Recognition of a DUF192 domain by a helical minibinder

The target is a DUF192 domain-containing protein from the bacterial family Alcaligenaceae.

Target sequence: MKAPEPVRWRVARTPWQRLRGLLGRPPPAQGEAWWITPCRAVHTIGMSYAIDVVFLDAQGRVLRLVPAMPPWRMAWCPRAHSVAELAEGEARRLGWQPGTLVR

Its binding site centers on the strand segments A41 to H43 and M74 to W76, with their adjoining loops. The hydrophobic side chains of I45, W72, M74 and W76 lie among arginines such as R40, R73 and R79.

The binder is a helical miniprotein of 94 residues.

Starting sequence: EDLIEVFKEIFEEAMEELNKSGLSAKEKAQKLMILFGRVVTLLLNEEVDSDDEDAFKSVIRRVAEEFAKIVEKMDDPEVKKYLQEFIKMMLNFQ

A model of the two together, with the target as the first chain:
Amino acid sequence: MKAPEPVRWRVARTPWQRLRGLLGRPPPAQGEAWWITPCRAVHTIGMSYAIDVVFLDAQGRVLRLVPAMPPWRMAWCPRAHSVAELAEGEARRLGWQPGTLVR
Amino acid sequence: EDLIEVFKEIFEEAMEELNKSGLSAKEKAQKLMILFGRVVTLLLNEEVDSDDEDAFKSVIRRVAEEFAKIVEKMDDPEVKKYLQEFIKMMLNFQ
């Protein structure tokens, strides 16, 4: 088994950042993840690009992955404790899948 | 719980502000769609205590149905058209 590739985590630091997410921002860079916590539901309404959305449990393990989530959608995972948002294709490139410990 | 009443008040206030604006019908619709997404995700993240998938779907359906009722009352047919297409998309989440 390979150790996970290191990721640069950017944390939504304010309640406003958690509510807004990536809206009005460029996609995350390669190797970068936008982390929203606590969070069990996200939307891409008003966005202009797809992203990889990854729901994590309290231990940082992938519960659900929504690769290439298009704009104007919603996704949720009631058991999640947090969400990672990455550029389209990054979760696959990093080898993330349900069960992977990533944080 | 009064999740729906909070949504109605927020949406109605936003509609009043948008009616005073010089924004296009598309821009008004997009701002209301963004507001819808923010309200739904806020409710799901903060107000639903269940880990049950059906509980989340029920909240989404209820909010969308109330949103649809508000949209039916709007005067601008172009704004209404954009919002009705959006509602159909949101309710087809299976």

Binder helix 2 lays T41, L44 and N45 against the target's C39 to H43 stretch, and the following loop reaches target R40. Helices 3 and 4 meet the hydrophobic residues. None of these binders has been made or assayed; structures and binding effects alike are predictions. Each mutant derives from the best design so far, the incumbent, and is compared with it.

1. What is modeled here is F56M with M89I and F93M, and it appears to impair binding severely. In the incumbent, F56 rests against target R40, W76 and P78, F93 also meets W76, and M89 only grazes target W72 and R73. The mutant cannot be placed reliably on the target. Loss of aromatic packing around W76 is a plausible cause, though no single mutation can be blamed.

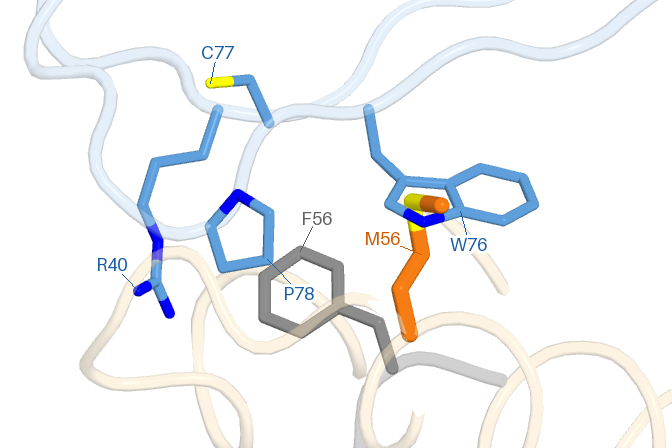
F56M overlaid on the earlier pose, with the old side chain gray, the new one orange, and target R40, W76, C77 and P78 blue. In every panel, a dashed line is a polar contact in that particular model; only those that persist from model to model count as bonds in the text.

2. The M90Q mutant, modeled in complex with the target, is seemingly a stronger binder and becomes the incumbent. Glutamine keeps methionine's packing against target M74 and adds a hydrogen bond to the backbone of target W72. An amide of similar reach probably suits this spot, where backbone lies accessible beside hydrophobic side chains. Binder Q30, F36 and F93 also gain contacts, while I34 parts from target L23.

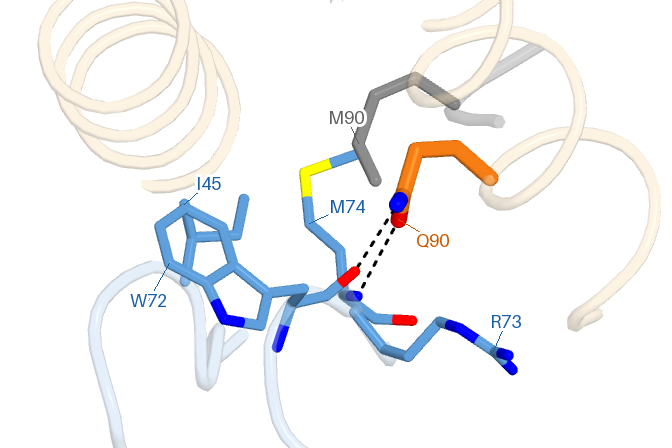
M90Q with target I45, W72, R73 and M74.

3. The predicted affinity conferred by L44F, E53R and I60G trails the incumbent's by a wide margin. Beforehand, binder L44 makes a backbone hydrogen bond to target R40 and touches A41, while binder E53 hydrogen-bonds to target W76 and I60 packs against it. No dependable pose emerges afterward. Added bulk, a positive charge near arginines and a helix-weakening glycine could each contribute.

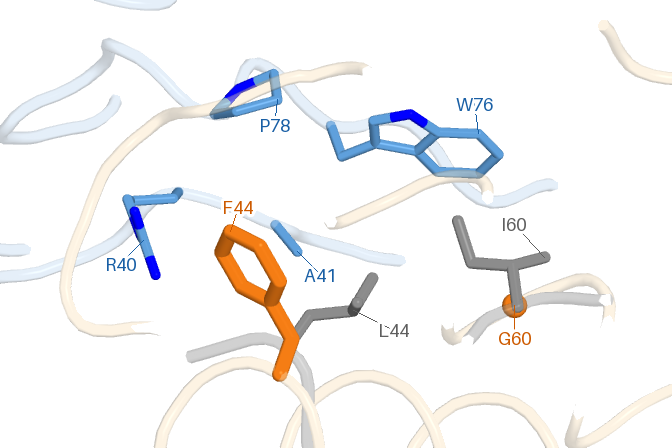
L44F and I60G overlaid on the earlier pose, with target R40, A41, W76 and P78.

4. Modeling F36Q, L44K and F86E together suggests greatly impaired binding. The original side chains lie against target M74, A41 and I45, respectively, and each gives way to a polar or charged one. The new complex is too uncertain to interpret, but burying such groups against nonpolar surface is likely to be costly.

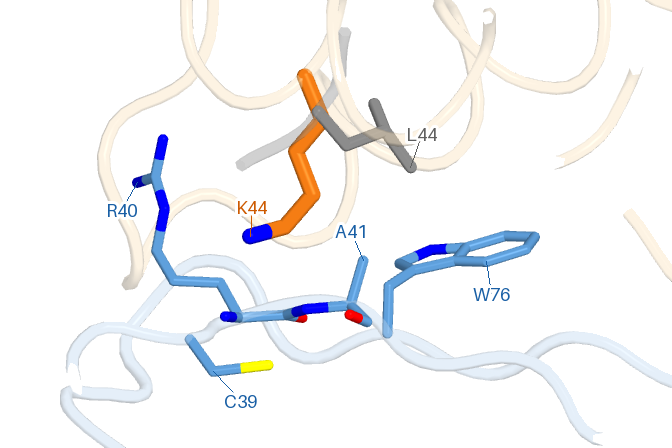
L44K overlaid on the earlier pose, with target C39, R40, A41 and W76.

5. The mutant carrying L44M, N45R and D51F is, as modeled, a much weaker binder. In the incumbent, N45 hydrogen-bonds to the backbone of target R40 and A41, L44 engages the same residues, and D51 forms a salt bridge with R40. The mutant finds no convincing position, perhaps because arginine cannot copy asparagine's short-range bonding and phenylalanine cannot pair with a charge as aspartate does.

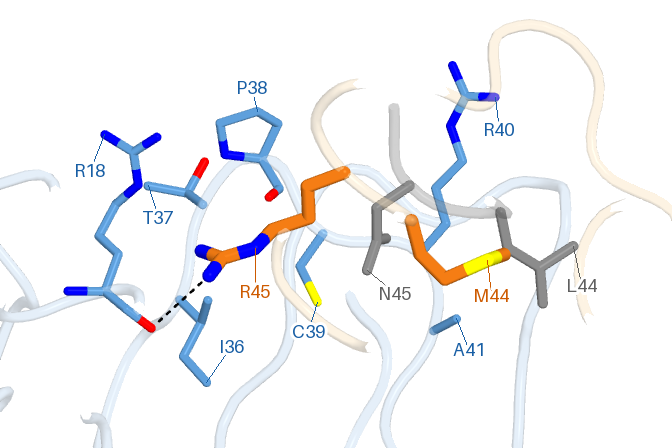
N45R and L44M with target R18, C39, R40 and A41.

6. The computed affinity conferred by M33S and R38E exceeds the incumbent's, and both are kept. Binder R38 only brushes target L23 and H43, whereas E38 packs against H43 and hydrogen-bonds to it. S33 retains the contact with target W72. The binder shifts, bringing F56 and I60 onto target M74 and V48 onto target W76, at the expense of contacts from Q30, F36 and S50. An acid plausibly suits this arginine-rich surface, though the smaller residue at 33 may also matter.

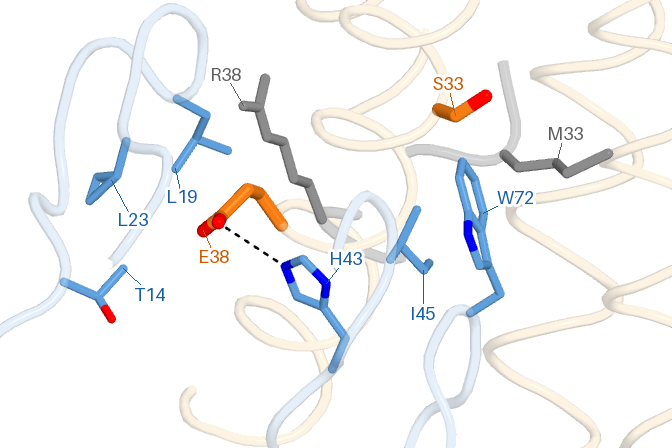
R38E and M33S with target L19, L23, H43, I45 and W72.

7. What is modeled in this case is F36I with D52Y, and it appears to weaken binding sharply. Both sites are marginal in the incumbent: F36 skims target I45 and M74, and D52 skims target W76. The mutant has no trustworthy pose, and these faint contacts do not explain so large an effect.

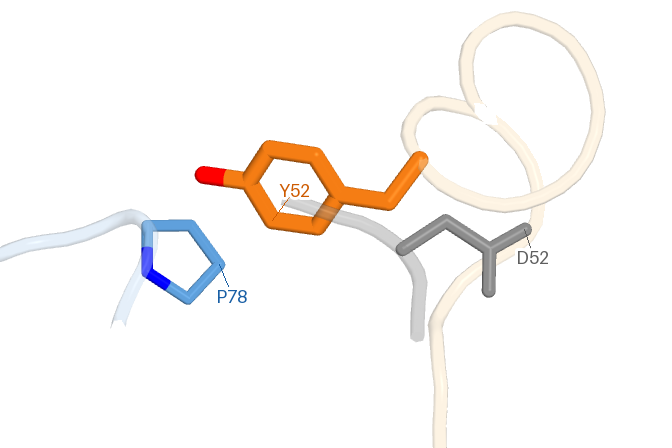
D52Y with target P78.

8. The mutant combining E9K, D75P and F93I seemingly binds more strongly in the model and replaces the incumbent. Binder positions 9 and 75 make no lasting target contact before or after, and I93 leans on target R73 as F93 does. Binder I34 regains target L23. The contacts offer little explanation; an indirect effect, such as proline stiffening its loop, is possible.

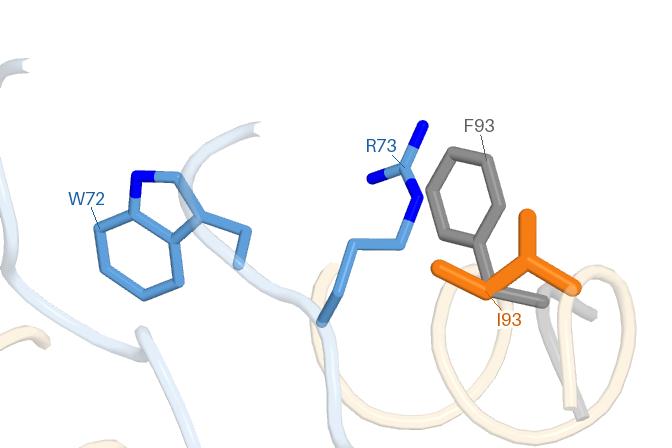
F93I with target W72 and R73.

9. The affinity expected from G37S, L44F and A55Q falls far below the incumbent's. Binder G37 lies just within reach of target H43, I45 and M74, L44 fits against target A41 and W76, and A55 also meets W76. Every replacement is larger, so crowding is a reasonable inference, although there is no reliable mutant complex to confirm it.

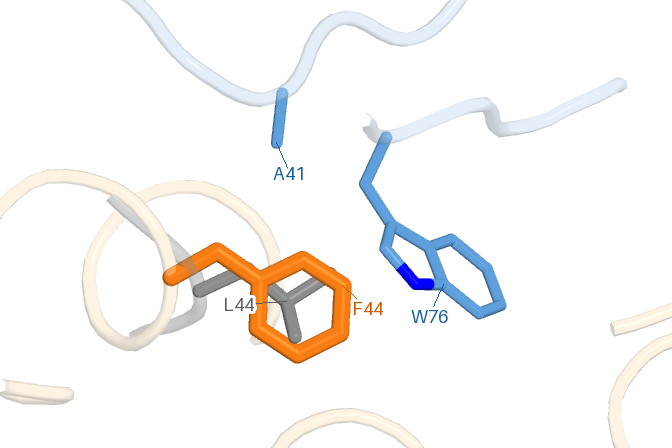
L44F with target A41 and W76.

10. Modeled together, G37S, E38D and I93L appear to impair binding. Binder S37 now presses on target H43 and I45. In this comparison E38 touches target L19 and H43 and forms a salt bridge with R20; D38 keeps L19 and the bridge and hydrogen-bonds to H43. However, binder L93 nearly loses target R73, and I60 leaves target M74. These losses may outweigh the added contacts along helix 2.

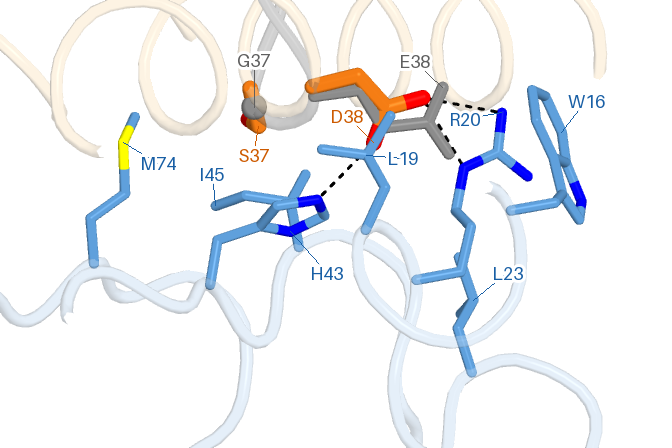
E38D and G37S with target L19, R20, H43, I45 and M74.

11. The V40G, N45G and F86Y mutant is predicted to be a far weaker binder. Glycine removes both the side chain that V40 sets against target M74 and the N45 amide that bonds to the target's R40 and A41 backbone. Tyrosine adds a hydroxyl where F86 meets target I45 and W72. No clear binding mode remains, possibly reflecting lost contacts and a less stable helix 2.

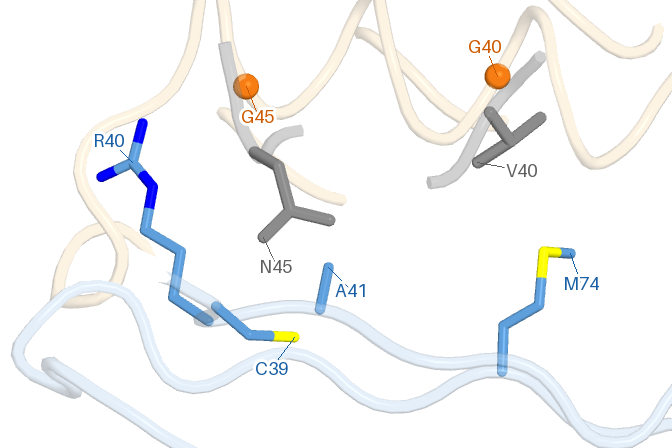
N45G and V40G overlaid on the earlier pose, with target C39, R40, A41 and M74.

12. The predicted affinity conferred by D52K, I60V and I93F roughly equals that of the incumbent, which stays. Binder position 52 still grazes target W76, 60 still meets target M74, and 93 still meets target R73. Restoring phenylalanine without evident cost casts doubt on F93I as the source of the gain in mutant 8, unless the changes here offset one another.

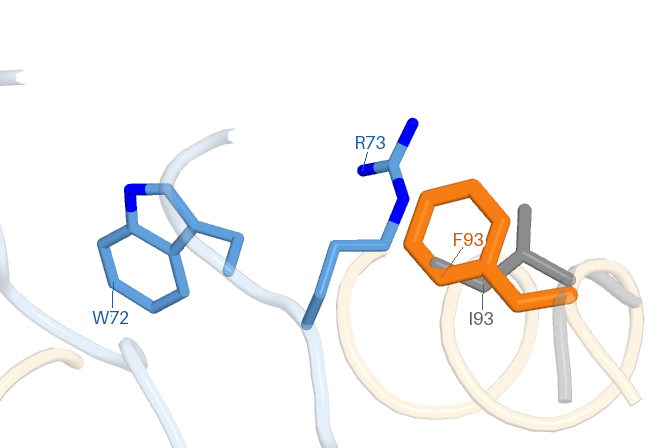
I93F with target W72 and R73.

13. What is modeled here is Q30K with I93Q, a pair that appears to enhance binding and is carried forward. Binder position 30 exchanges a hydrogen bond to the backbone of target G46 for packing against it. Q93 preserves the contact with target R73 and adds a hydrogen bond to the W72 backbone. The parallel with M90Q suggests that amides suit this target loop, but neither mutation is examined alone.

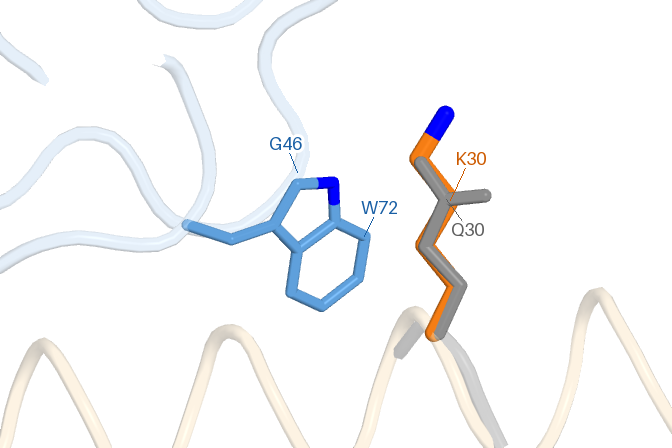
Q30K with target G46 and W72.

14. The L44E, E53Q and F86L mutant, modeled with the target, is seemingly a much weaker binder. Binder E53 has no persistent partner in the incumbent, whereas L44 lies against target A41 and W76, and F86 against target I45 and W72. The mutant's placement is unresolved. A carboxylate in nonpolar surroundings and the loss of an aromatic ring are both credible causes.

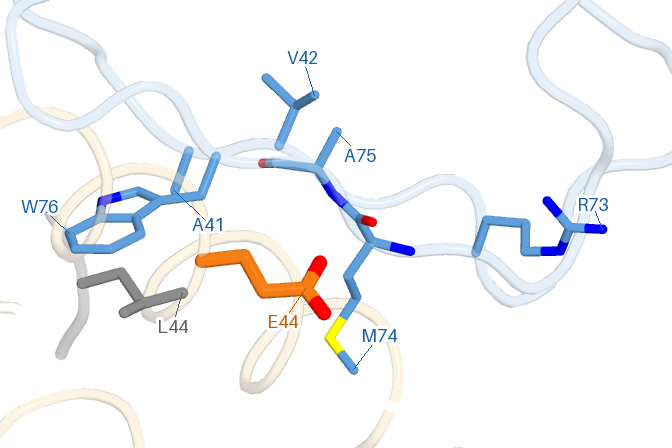
L44E overlaid on the earlier pose, with target A41, V42, M74 and W76.

15. The affinity computed for E46N is about that of the incumbent, which is retained. Binder E46 forms a salt bridge with target R18, while asparagine finds no stable partner, and binder I34 slips from target L23. The bridge seems dispensable, perhaps because water competes effectively for both charges.

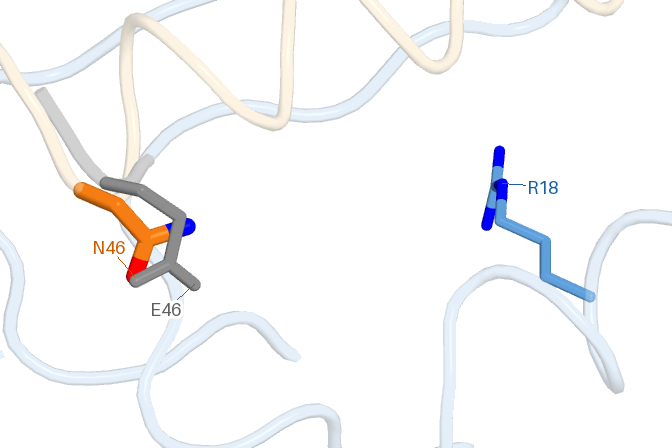
E46N with target R18.

16. Modeling F36L with L44I and A55R points to heavily impaired binding. Binder I44 still touches target A41 and W76 but lacks the backbone hydrogen bond to R40. R55 loses alanine's contact with W76, and L36 has no steady partner. Binder K30, S33 and I34 also lose contacts, although F56 and I60 gain others. The branching of isoleucine or the bulk of arginine may unseat helix 2.

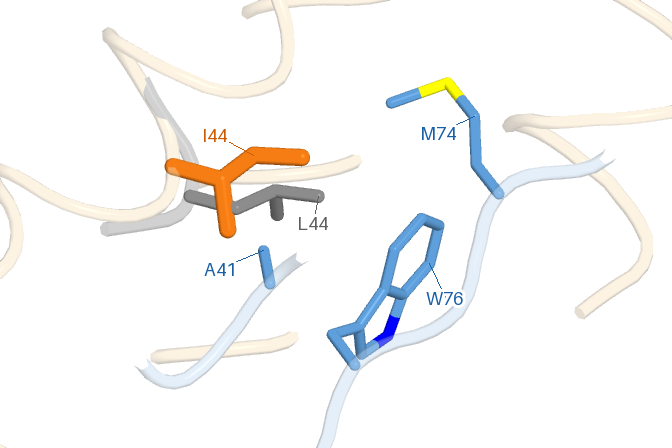
L44I with target A41, M74 and W76.

17. The Q90S mutant, as modeled, is seemingly little different as a binder and is not adopted. The shorter serine gives up the hydrogen bond to the target's W72 backbone. Binder L44, V48 and A55 leave target W76, while E53 hydrogen-bonds to it and S50 and F56 engage target R40. These gains may compensate, or the advantage of M90Q may not rest on its hydrogen bond alone.

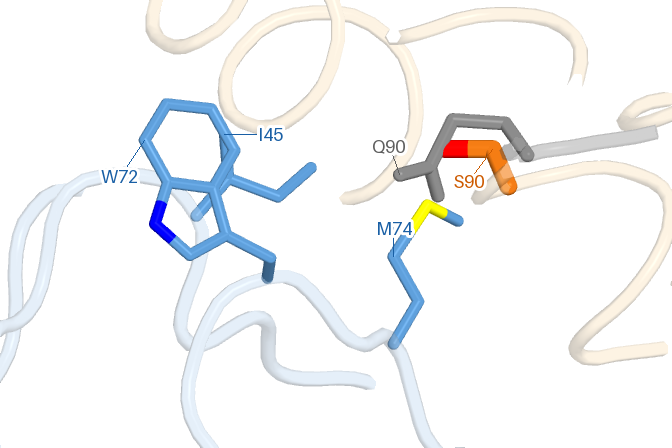
Q90S with target I45, W72 and M74.

18. The predicted affinity conferred by L44F trails that of the incumbent. Phenylalanine keeps the backbone hydrogen bond to target R40 and the packing against A41 and W76. Its binder neighbors fare less well: N45 no longer packs against A41, and V48 and A55 lose W76. The larger ring probably fits only by holding them away from the target.

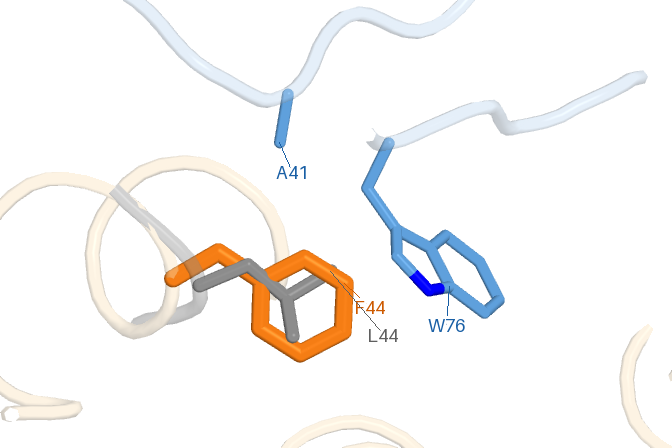
L44F with target A41 and W76.

19. What is modeled in this case is D52Q, and it appears to impair binding severely. Binder D52 scarcely reaches target W76, yet the mutant yields no credible pose, so the contacts do not account for the result. Aspartate might help shape the loop before helix 3, which could also bear on mutant 7, but the lysine tolerated in mutant 12 argues against a strict requirement.

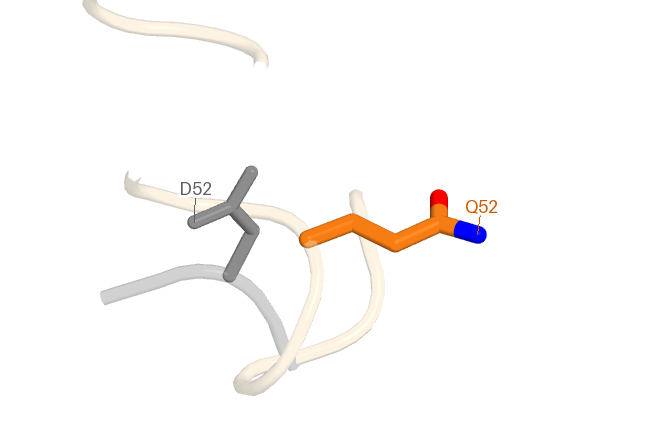
D52Q overlaid on the earlier pose, with no target residue near enough to be drawn.

The best design overall is mutant 13, which is predicted to bind far better than the starting design and has a confidently modeled interface. Relative to the start, it carries E9K, Q30K, M33S, R38E, D75P, M90Q and F93Q.

Final sequence: EDLIEVFKKIFEEAMEELNKSGLSAKEKAKKLSILFGEVVTLLLNEEVDSDDEDAFKSVIRRVAEEFAKIVEKMPDPEVKKYLQEFIKMQLNQQ

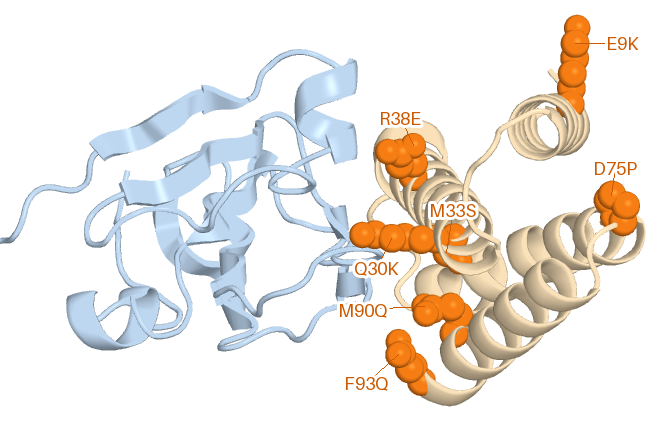
The whole final complex, with the target pale blue, the binder pale orange, and side chains that differ from the start as orange spheres.

The predictions favor a binder whose helix 2 fits closely along the target's C39 to H43 stretch. Binder T41 supplies packing, N45 offers a short amide to the target backbone, and L44 and V48 make backbone hydrogen bonds to target R40. Leucine is preferred at 44: every mutant replacing it fares worse, although only phenylalanine is examined alone. Around this center, the target's I45, M74 and W76 are best met by nonpolar side chains, here binder I34, V40, A55, F56, I60 and F86.

Toward the edges, the models favor polar residues. Glutamines at binder 90 and 93 reach the backbone of target W72, though serine serves about as well at 90. Glutamate at 38, together with serine at 33, improves on the original arginine and methionine, whereas the salt bridge from binder E46 appears optional.

The changes to avoid, judging mostly from combined mutations, are charges or glycines in the hydrophobic patch, removal of the N45 amide, and extra bulk at binder 37, 44 and 55. Binder D52 also calls for caution, since a substitution there can undo the predicted complex even though the residue hardly touches the target.